# Reshaping a nanobody's interface with a PRD domain-containing protein

The surface this nanobody covers, on a PRD domain-containing protein from Lactobacillaceae, is built from helices and neighboring loops. It mixes nonpolar side chains with histidines and several glutamates.

Target sequence: MSGMDEPWLTEDVQKVLREAHHQAETADALAYVFKLMRQAEIEPTELQLVILINHVSEMVDRSITGEQLPAVEPEMFAGVSPVALNIAGQLVNHLGNLSDSEKYVVSIHFETALQNS

Starting nanobody: EVQLVESGGGVVQPGGSLRLSCAASGFTIDHYWLYWYRQAAGIERELIASIIEIDYPASVKSVKGRFTISRDNSENTMYLQMNSLRAEDTGLYYCATQNGRGRGEAGRKHWGQGTLVTVSS

Structure prediction before any mutation:
Amino acid sequence: MSGMDEPWLTEDVQKVLREAHHQAETADALAYVFKLMRQAEIEPTELQLVILINHVSEMVDRSITGEQLPAVEPEMFAGVSPVALNIAGQLVNHLGNLSDSEKYVVSIHFETALQNS
Amino acid sequence: EVQLVESGGGVVQPGGSLRLSCAASGFTIDHYWLYWYRQAAGIERELIASIIEIDYPASVKSVKGRFTISRDNSENTMYLQMNSLRAEDTGLYYCATQNGRGRGEAGRKHWGQGTLVTVSS
Repeated sequence: MSGMDEPWLTEDVQKVLREAHHQAETADALAYVFKLMRQAEIEPTELQLVILINHVSEMVDRSITGEQLPAVEPEMFAGVSPVALNIAGQLVNHLGNLSDSEKYVVSIHFETALQNS
Repeated sequence: EVQLVESGGGVVQPGGSLRLSCAASGFTIDHYWLYWYRQAAGIERELIASIIEIDYPASVKSVKGRFTISRDNSENTMYLQMNSLRAEDTGLYYCATQNGRGRGEAGRKHWGQGTLVTVSS
């Protein structure tokens, strides 16, 4: 079986955790994201994963501080699949204290990984 | 000094094409959110196309399939390819950039001066 290795053991994931401003909260958020991706059979490339986990760490920071991403226009995300939007919504709800822009922005990370086939 | 300079506007007949350019200086566009807006006489600027986050190009319904936003990081320039132009596309076209990770003033949009597109027979 050449399934996904243990993502917690990669140097890239460990680096993001070491550099996170809120290490415990970021580790929880990443565990949740890995669960969601596994359930949806999303297999990001190593580069896509590094970009995603850095973004999630920033989402955790904003969830704690209350700072908001710039507003986005939902119409600009009409090309994002319902699967990607659903996962994004679940993550945003899990973290709490995040604007709707967060759902749309993180959804493109999941969408690009879904398109790997 | 941070600058965005649009070019490529002009007069074109309906059905024609134009390619707008927006050259950035004083910063690199690699990690910025990129936008094109347009403004017809008497109305507010409207967002028509964007690239955000990890190079996700998108456009609004009124121009989807006709306009394509792109960028060339090696030339520090973004583009808007405009095809199948219509009279209602006439207006002043602005590029804008935004550091999506910036806070307060650092996260505000930077605007170009605009380039005029006139679609008339």

Residues are numbered sequentially along each chain, not by an antibody scheme. All structures and changes in binding are computed predictions, unconfirmed by measurement. Each candidate is made from the current lead, initially the starting nanobody, and compared with it.

## E53->L

The E53->L variant is predicted to be a weaker binder than the current lead. In CDR2, E53 hydrogen-bonds to target H55 and H109 and rests against V105. Leucine lies against target I108 and H109 but cannot form those bonds, which may explain the loss. Binder I52 also leaves target F77.

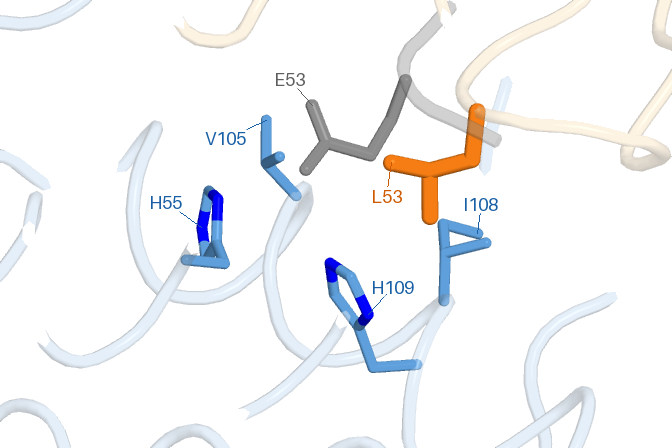
E53->L beside target H55, V105, I108 and H109, with the old side chain gray, the new one orange and target residues blue. The close-ups each come from a single predicted structure, whose polar contacts are dashed; the text follows the consensus of the predictions, so the two can differ.

## I52->M/S59->T/Q98->H

One would expect I52->M/S59->T/Q98->H to bind about as tightly as the current lead, which stays. Each new residue keeps its predecessor's target partners: M52 meets F77 and I108, T59 grazes M76, and H98 sits against P70. Binder W33 loses target P70, and binder E53 loses H55 and V105, while binder Y56 gains T112.

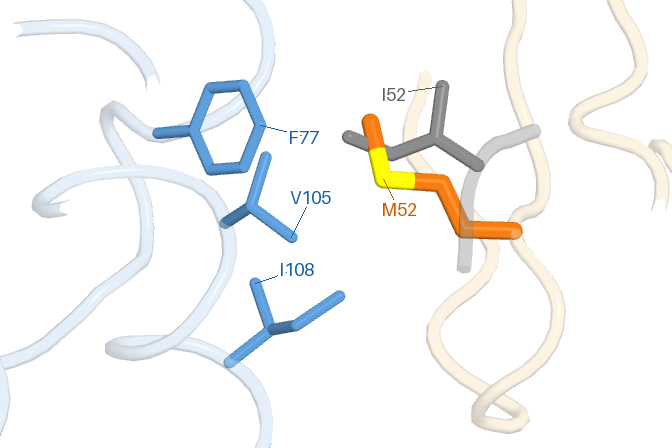
I52->M with target F77, V105 and I108.

## R101->Y

R101->Y is expected to weaken binding. This CDR3 arginine forms a salt bridge with target E58, whereas the tyrosine cannot be placed reliably. Losing the charge pair is the likely cost.

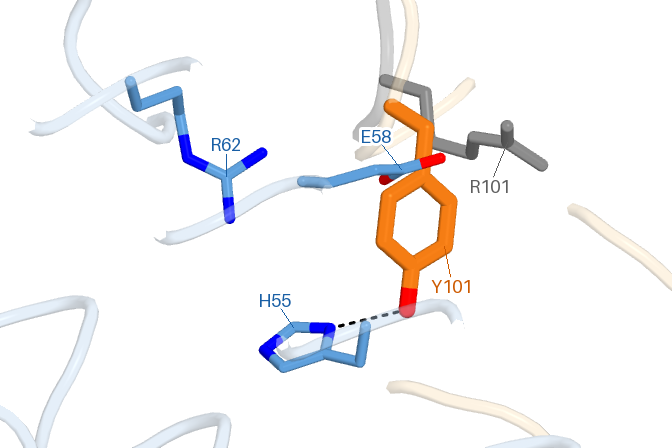
R101->Y with target H55, E58 and R62.

## G100->P

For the G100->P variant, predicted binding improves, making it the current lead. The CDR3 glycine only brushes target L69 and P70, while proline settles against P70. Proline also restricts the backbone and may hold the loop in a useful shape. The gain comes despite binder E53 losing its hydrogen bond to target H55.

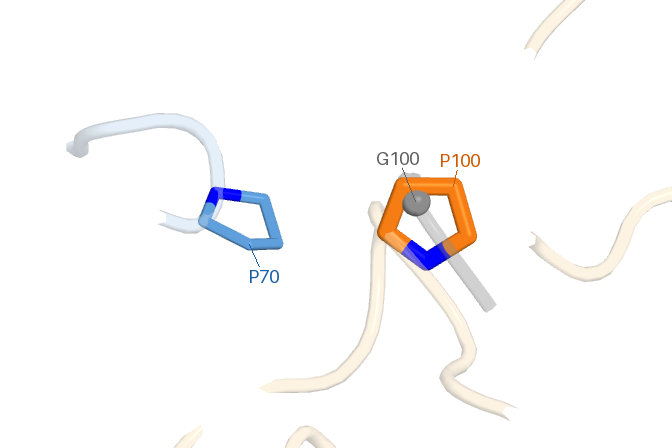
G100->P with target P70.

## I54->T/Y56->V/R103->K

The computed effect of I54->T/Y56->V/R103->K is roughly neutral, so the lead stays. Binder I54 contacts target I51, I108, H109 and T112, of which threonine keeps only I108. Valine gives up the tyrosine's contacts with target V80 and I108 and just reaches T112. Lysine preserves the salt bridge to target E67, and binder W33 gains target L69. The contacts do not explain why so much lost packing is tolerated.

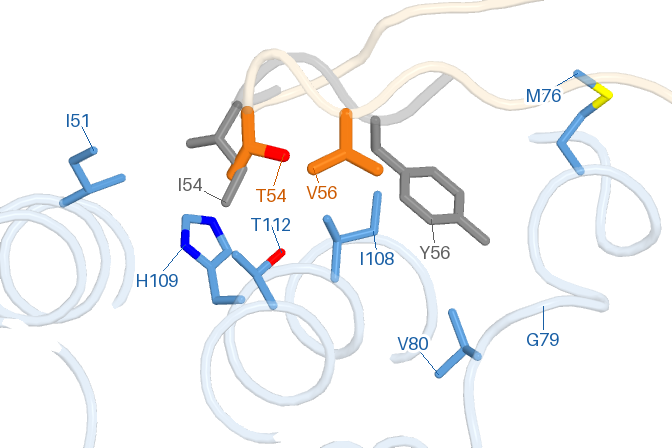
I54->T/Y56->V with target I51, V80, I108, H109 and T112.

## I54->L

The I54->L variant is modelled as a stronger binder and becomes the current lead. Leucine keeps target I108 and H109 but drops I51 and T112. Elsewhere, binder W33 and E53 gain packing against target L69 and H109 respectively, while binder I52 loses I108. Moving the side chain's branch away from the backbone may ease the fit against the helix, though the contacts give no clear reason.

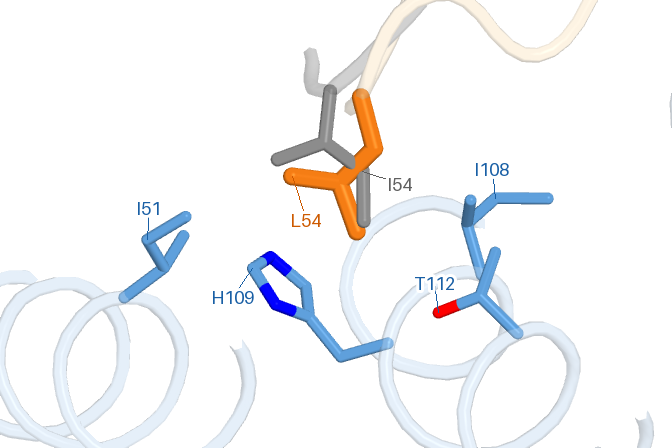
I54->L with target I51, I108, H109 and T112.

## S50->Y

One would expect S50->Y to bind far more weakly than the current lead. The CDR2 serine scarcely reaches target M76, while tyrosine presses against it and hydrogen-bonds to its backbone. However, binder E53 loses its bond to target H109, and binder L54 and A58 lose target I108 and M76 respectively. The large ring probably makes its contacts by displacing its neighbors.

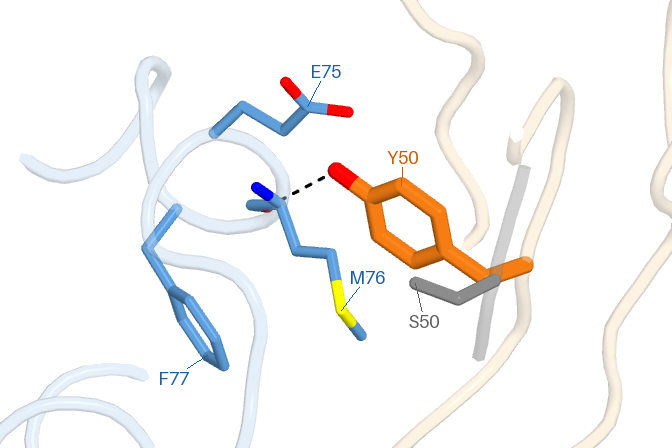
S50->Y with target E75, M76 and F77.

## Q98->W

Q98->W is expected to weaken binding sharply. Both side chains lie against target P70, but with tryptophan present, binder W33 loses that proline. Target I108 also trades binder E53 for I52. A second bulky ring may crowd W33 away from P70.

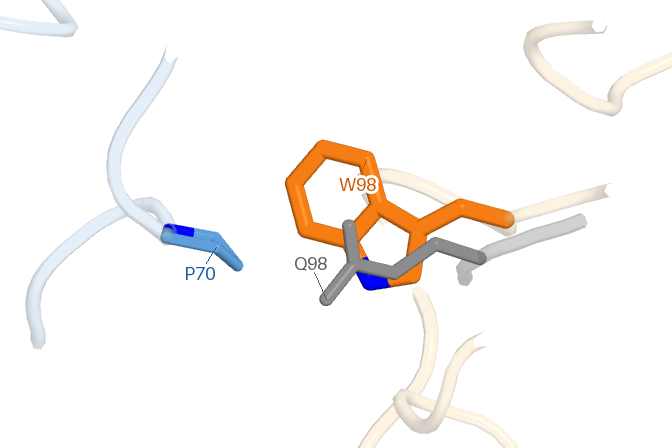
Q98->W with target P70.

## W33->Y/S59->M/R101->Y

For W33->Y/S59->M/R101->Y, predicted binding deteriorates greatly. In CDR1, W33 spans target L69, P70, V72 and V105, while the smaller tyrosine only skims V105. Y101 reaches target H55 and L69, hydrogen-bonding to the histidine, but gives up the E58 salt bridge. M59 remains peripheral, and binder K61 loses a backbone hydrogen bond to target E75. Lost nonpolar coverage and lost charge pairing may both contribute.

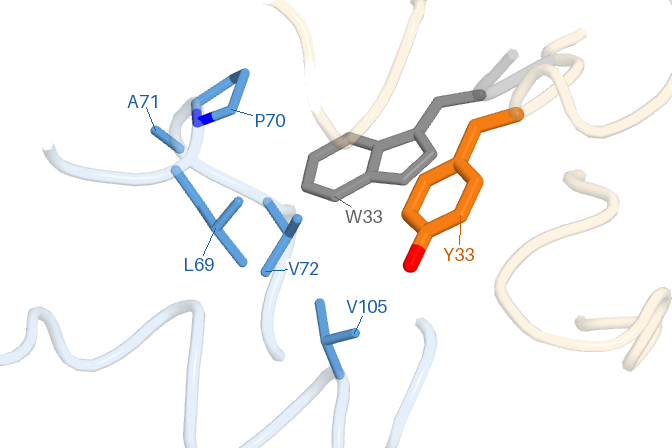
W33->Y with target L69, P70, V72 and V105.

## R103->K

For R103->K, the computed verdict is neutral, and arginine stays. Either side chain lies against target E67 and forms a salt bridge with it, as their shared positive charge would suggest.

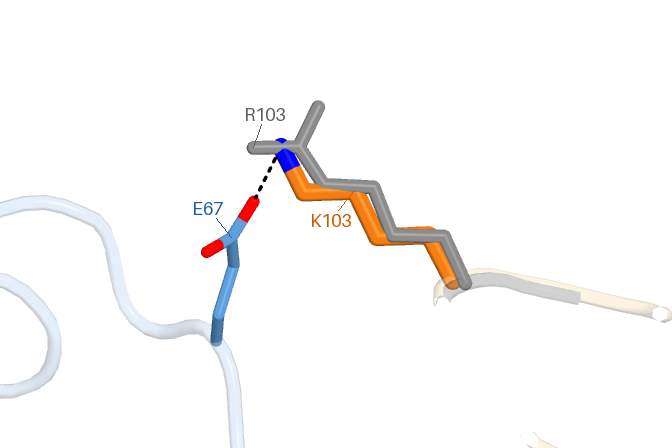
R103->K with target E67.

## S59->Y/P100->G/R101->G

The S59->Y/P100->G/R101->G variant is predicted to be a much weaker binder. Binder positions 59 and 100 make only glancing contact before and after, but G101 loses the salt bridge to target E58. Binder W33 also loses target L69, and binder K61 its bond to E75. Adjacent glycines may loosen CDR3, compounding the missing charge.

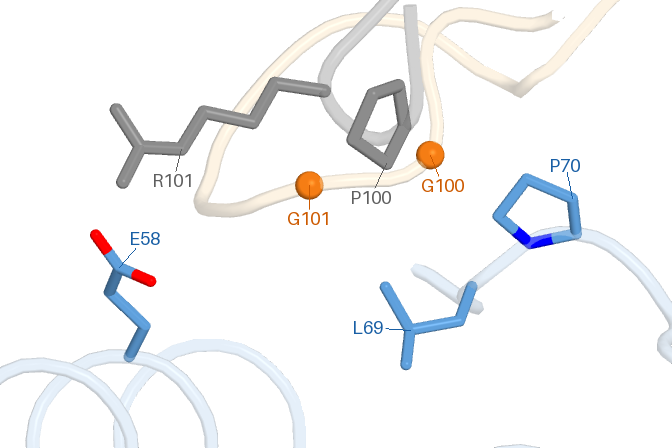
P100->G/R101->G with target E58, L69 and P70.

## I52->L/A58->L/R103->T

One would expect I52->L/A58->L/R103->T to bind more tightly, and all three mutations join the current lead. Binder L52 keeps target F77. Where alanine meets only target M76, L58 reaches F77 too, while T103 gives up the salt bridge to target E67. Binder L54 gains target I51 and T112, and binder Y56 gains E111, although hydrogen bonds to target H109 and E75 disappear. Broader packing plausibly outweighs the polar losses, but no single mutation can take the credit.

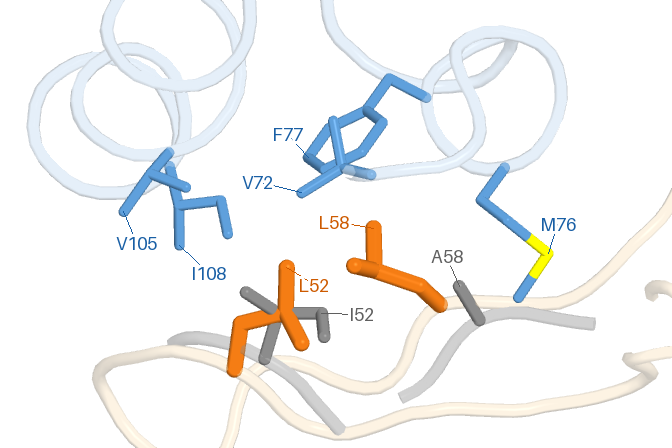
I52->L/A58->L with target V72, M76, F77, V105 and I108.

## L54->S

L54->S is expected to weaken binding. Leucine now covers target I51, I108, H109 and T112, a patch that serine hardly reaches. The small polar side chain probably leaves it poorly buried, and a new hydrogen bond from binder Y56 to target Q115 does not compensate.

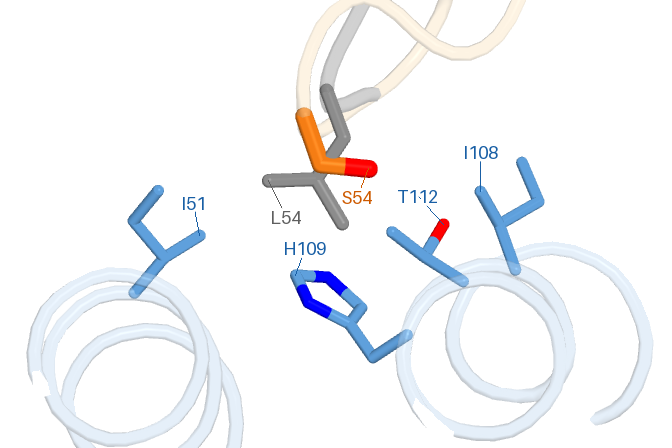
L54->S with target I51, I108, H109 and T112.

## L54->Y

For the L54->Y variant, modelled binding deteriorates. Tyrosine keeps target I51, H109 and T112 and adds hydrogen bonds to H109 and the Q48 backbone, but loses I108. A compact aliphatic fit may matter more here than hydrogen bonds, which must compete with water.

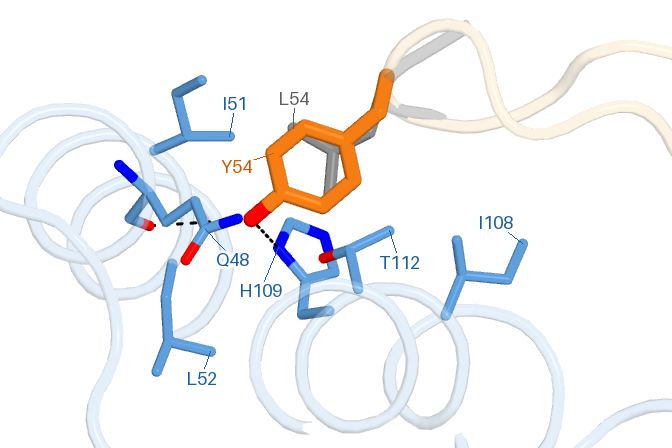
L54->Y with target Q48, I51, I108, H109 and T112.

## L58->Y

The computed effect of L58->Y is strongly unfavorable. Tyrosine keeps target M76 but trades F77 for packing and a hydrogen bond with E75. Binder W33, L54 and Y56 lose target L69, T112 and E111 respectively. The longer, polar-tipped side chain seems to suit this nonpolar spot poorly and to unsettle the wider interface.

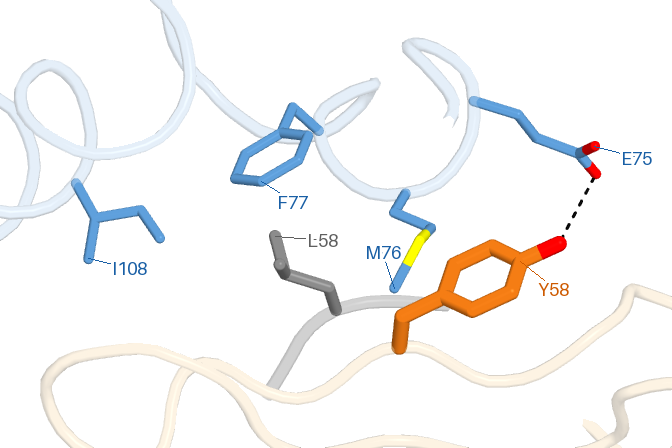
L58->Y with target E75, M76, F77 and I108.

## E53->H/L54->I/S59->V

The E53->H/L54->I/S59->V variant is predicted to be a weaker binder. In the current lead, E53 rests against target V105 and I108, whereas histidine hydrogen-bonds to H55 and H109. I54 loses target T112, and V59 stays at the fringe of target M76. Undoing the earlier leucine gain may contribute, but the effects cannot be separated.

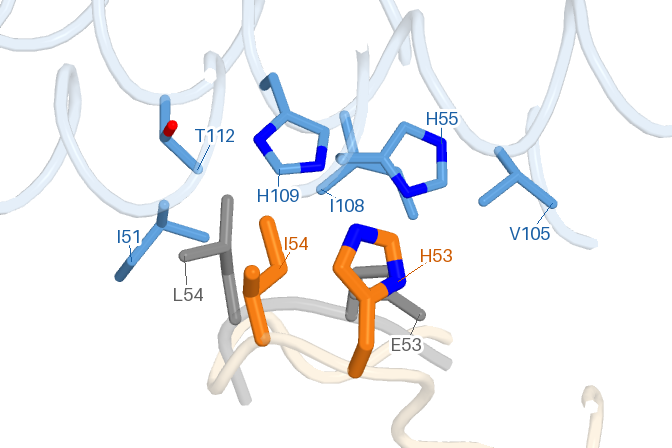
E53->H/L54->I with target I51, H55, V105, I108, H109 and T112.

## Y56->T

One would expect Y56->T to bind more weakly than the current lead. Tyrosine stretches along target I108, E111 and T112, while threonine retains only I108. Reach along this helix appears useful here, although valine is tolerated in an earlier combination, where the tyrosine it replaces has partly different partners.

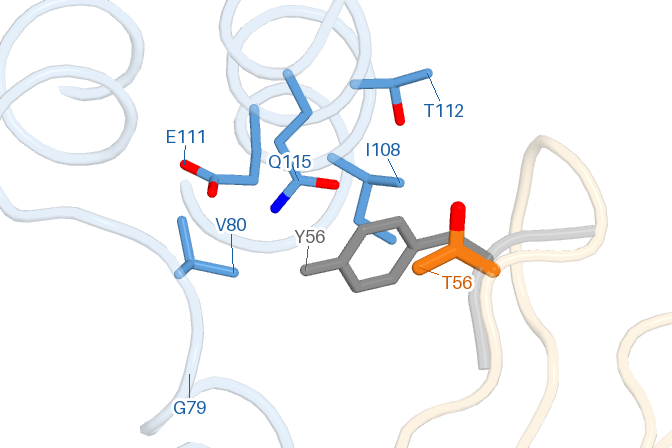
Y56->T with target V80, I108, E111, T112 and Q115.

## I52->L/I54->L/A58->L/G100->P/R103->T together

The best design overall carries these five mutations. Its interface is modelled with confidence, and it is predicted to bind far better than the starting nanobody.

Final sequence: EVQLVESGGGVVQPGGSLRLSCAASGFTIDHYWLYWYRQAAGIERELIASILELDYPLSVKSVKGRFTISRDNSENTMYLQMNSLRAEDTGLYYCATQNPRGTGEAGRKHWGQGTLVTVSS

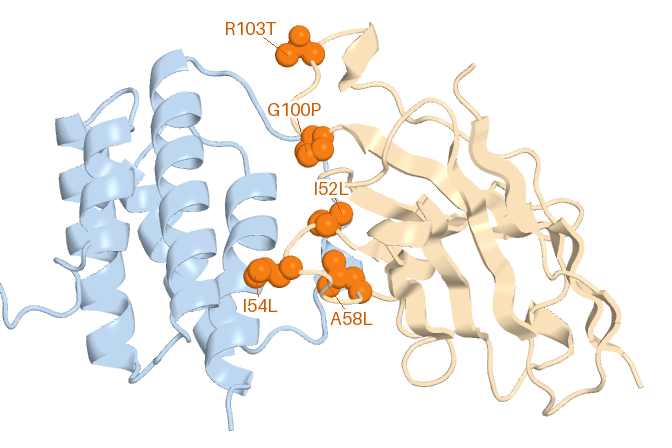
The final complex, with the target pale blue, the binder pale orange and side chains that differ from the start as orange spheres.

## What this target wants from a binder

The predictions favor medium-sized nonpolar side chains in CDR2: leucine at 54 against target I51, I108, H109 and T112, and leucines at 52 and 58, introduced together, around target M76 and F77. Large aromatics appear to suit the broader surfaces, with binder W33 across target L69, P70, V72 and V105, and binder Y56 along the helix bearing target I108. Glutamate is preferred to leucine at binder position 53, although its hydrogen bonds do not persist. Framework L47 and V60 add contact with target M76.

In CDR3, the predictions favor proline at 100 and an arginine at 101 paired with target E58, while the charge at 103 appears dispensable. They disfavor serine at binder position 54, threonine at 56, tyrosine at 50, 54 or 58, and tryptophan at 98. On this surface, a new hydrogen bond does not seem to repay the packing that a bulky ring disrupts.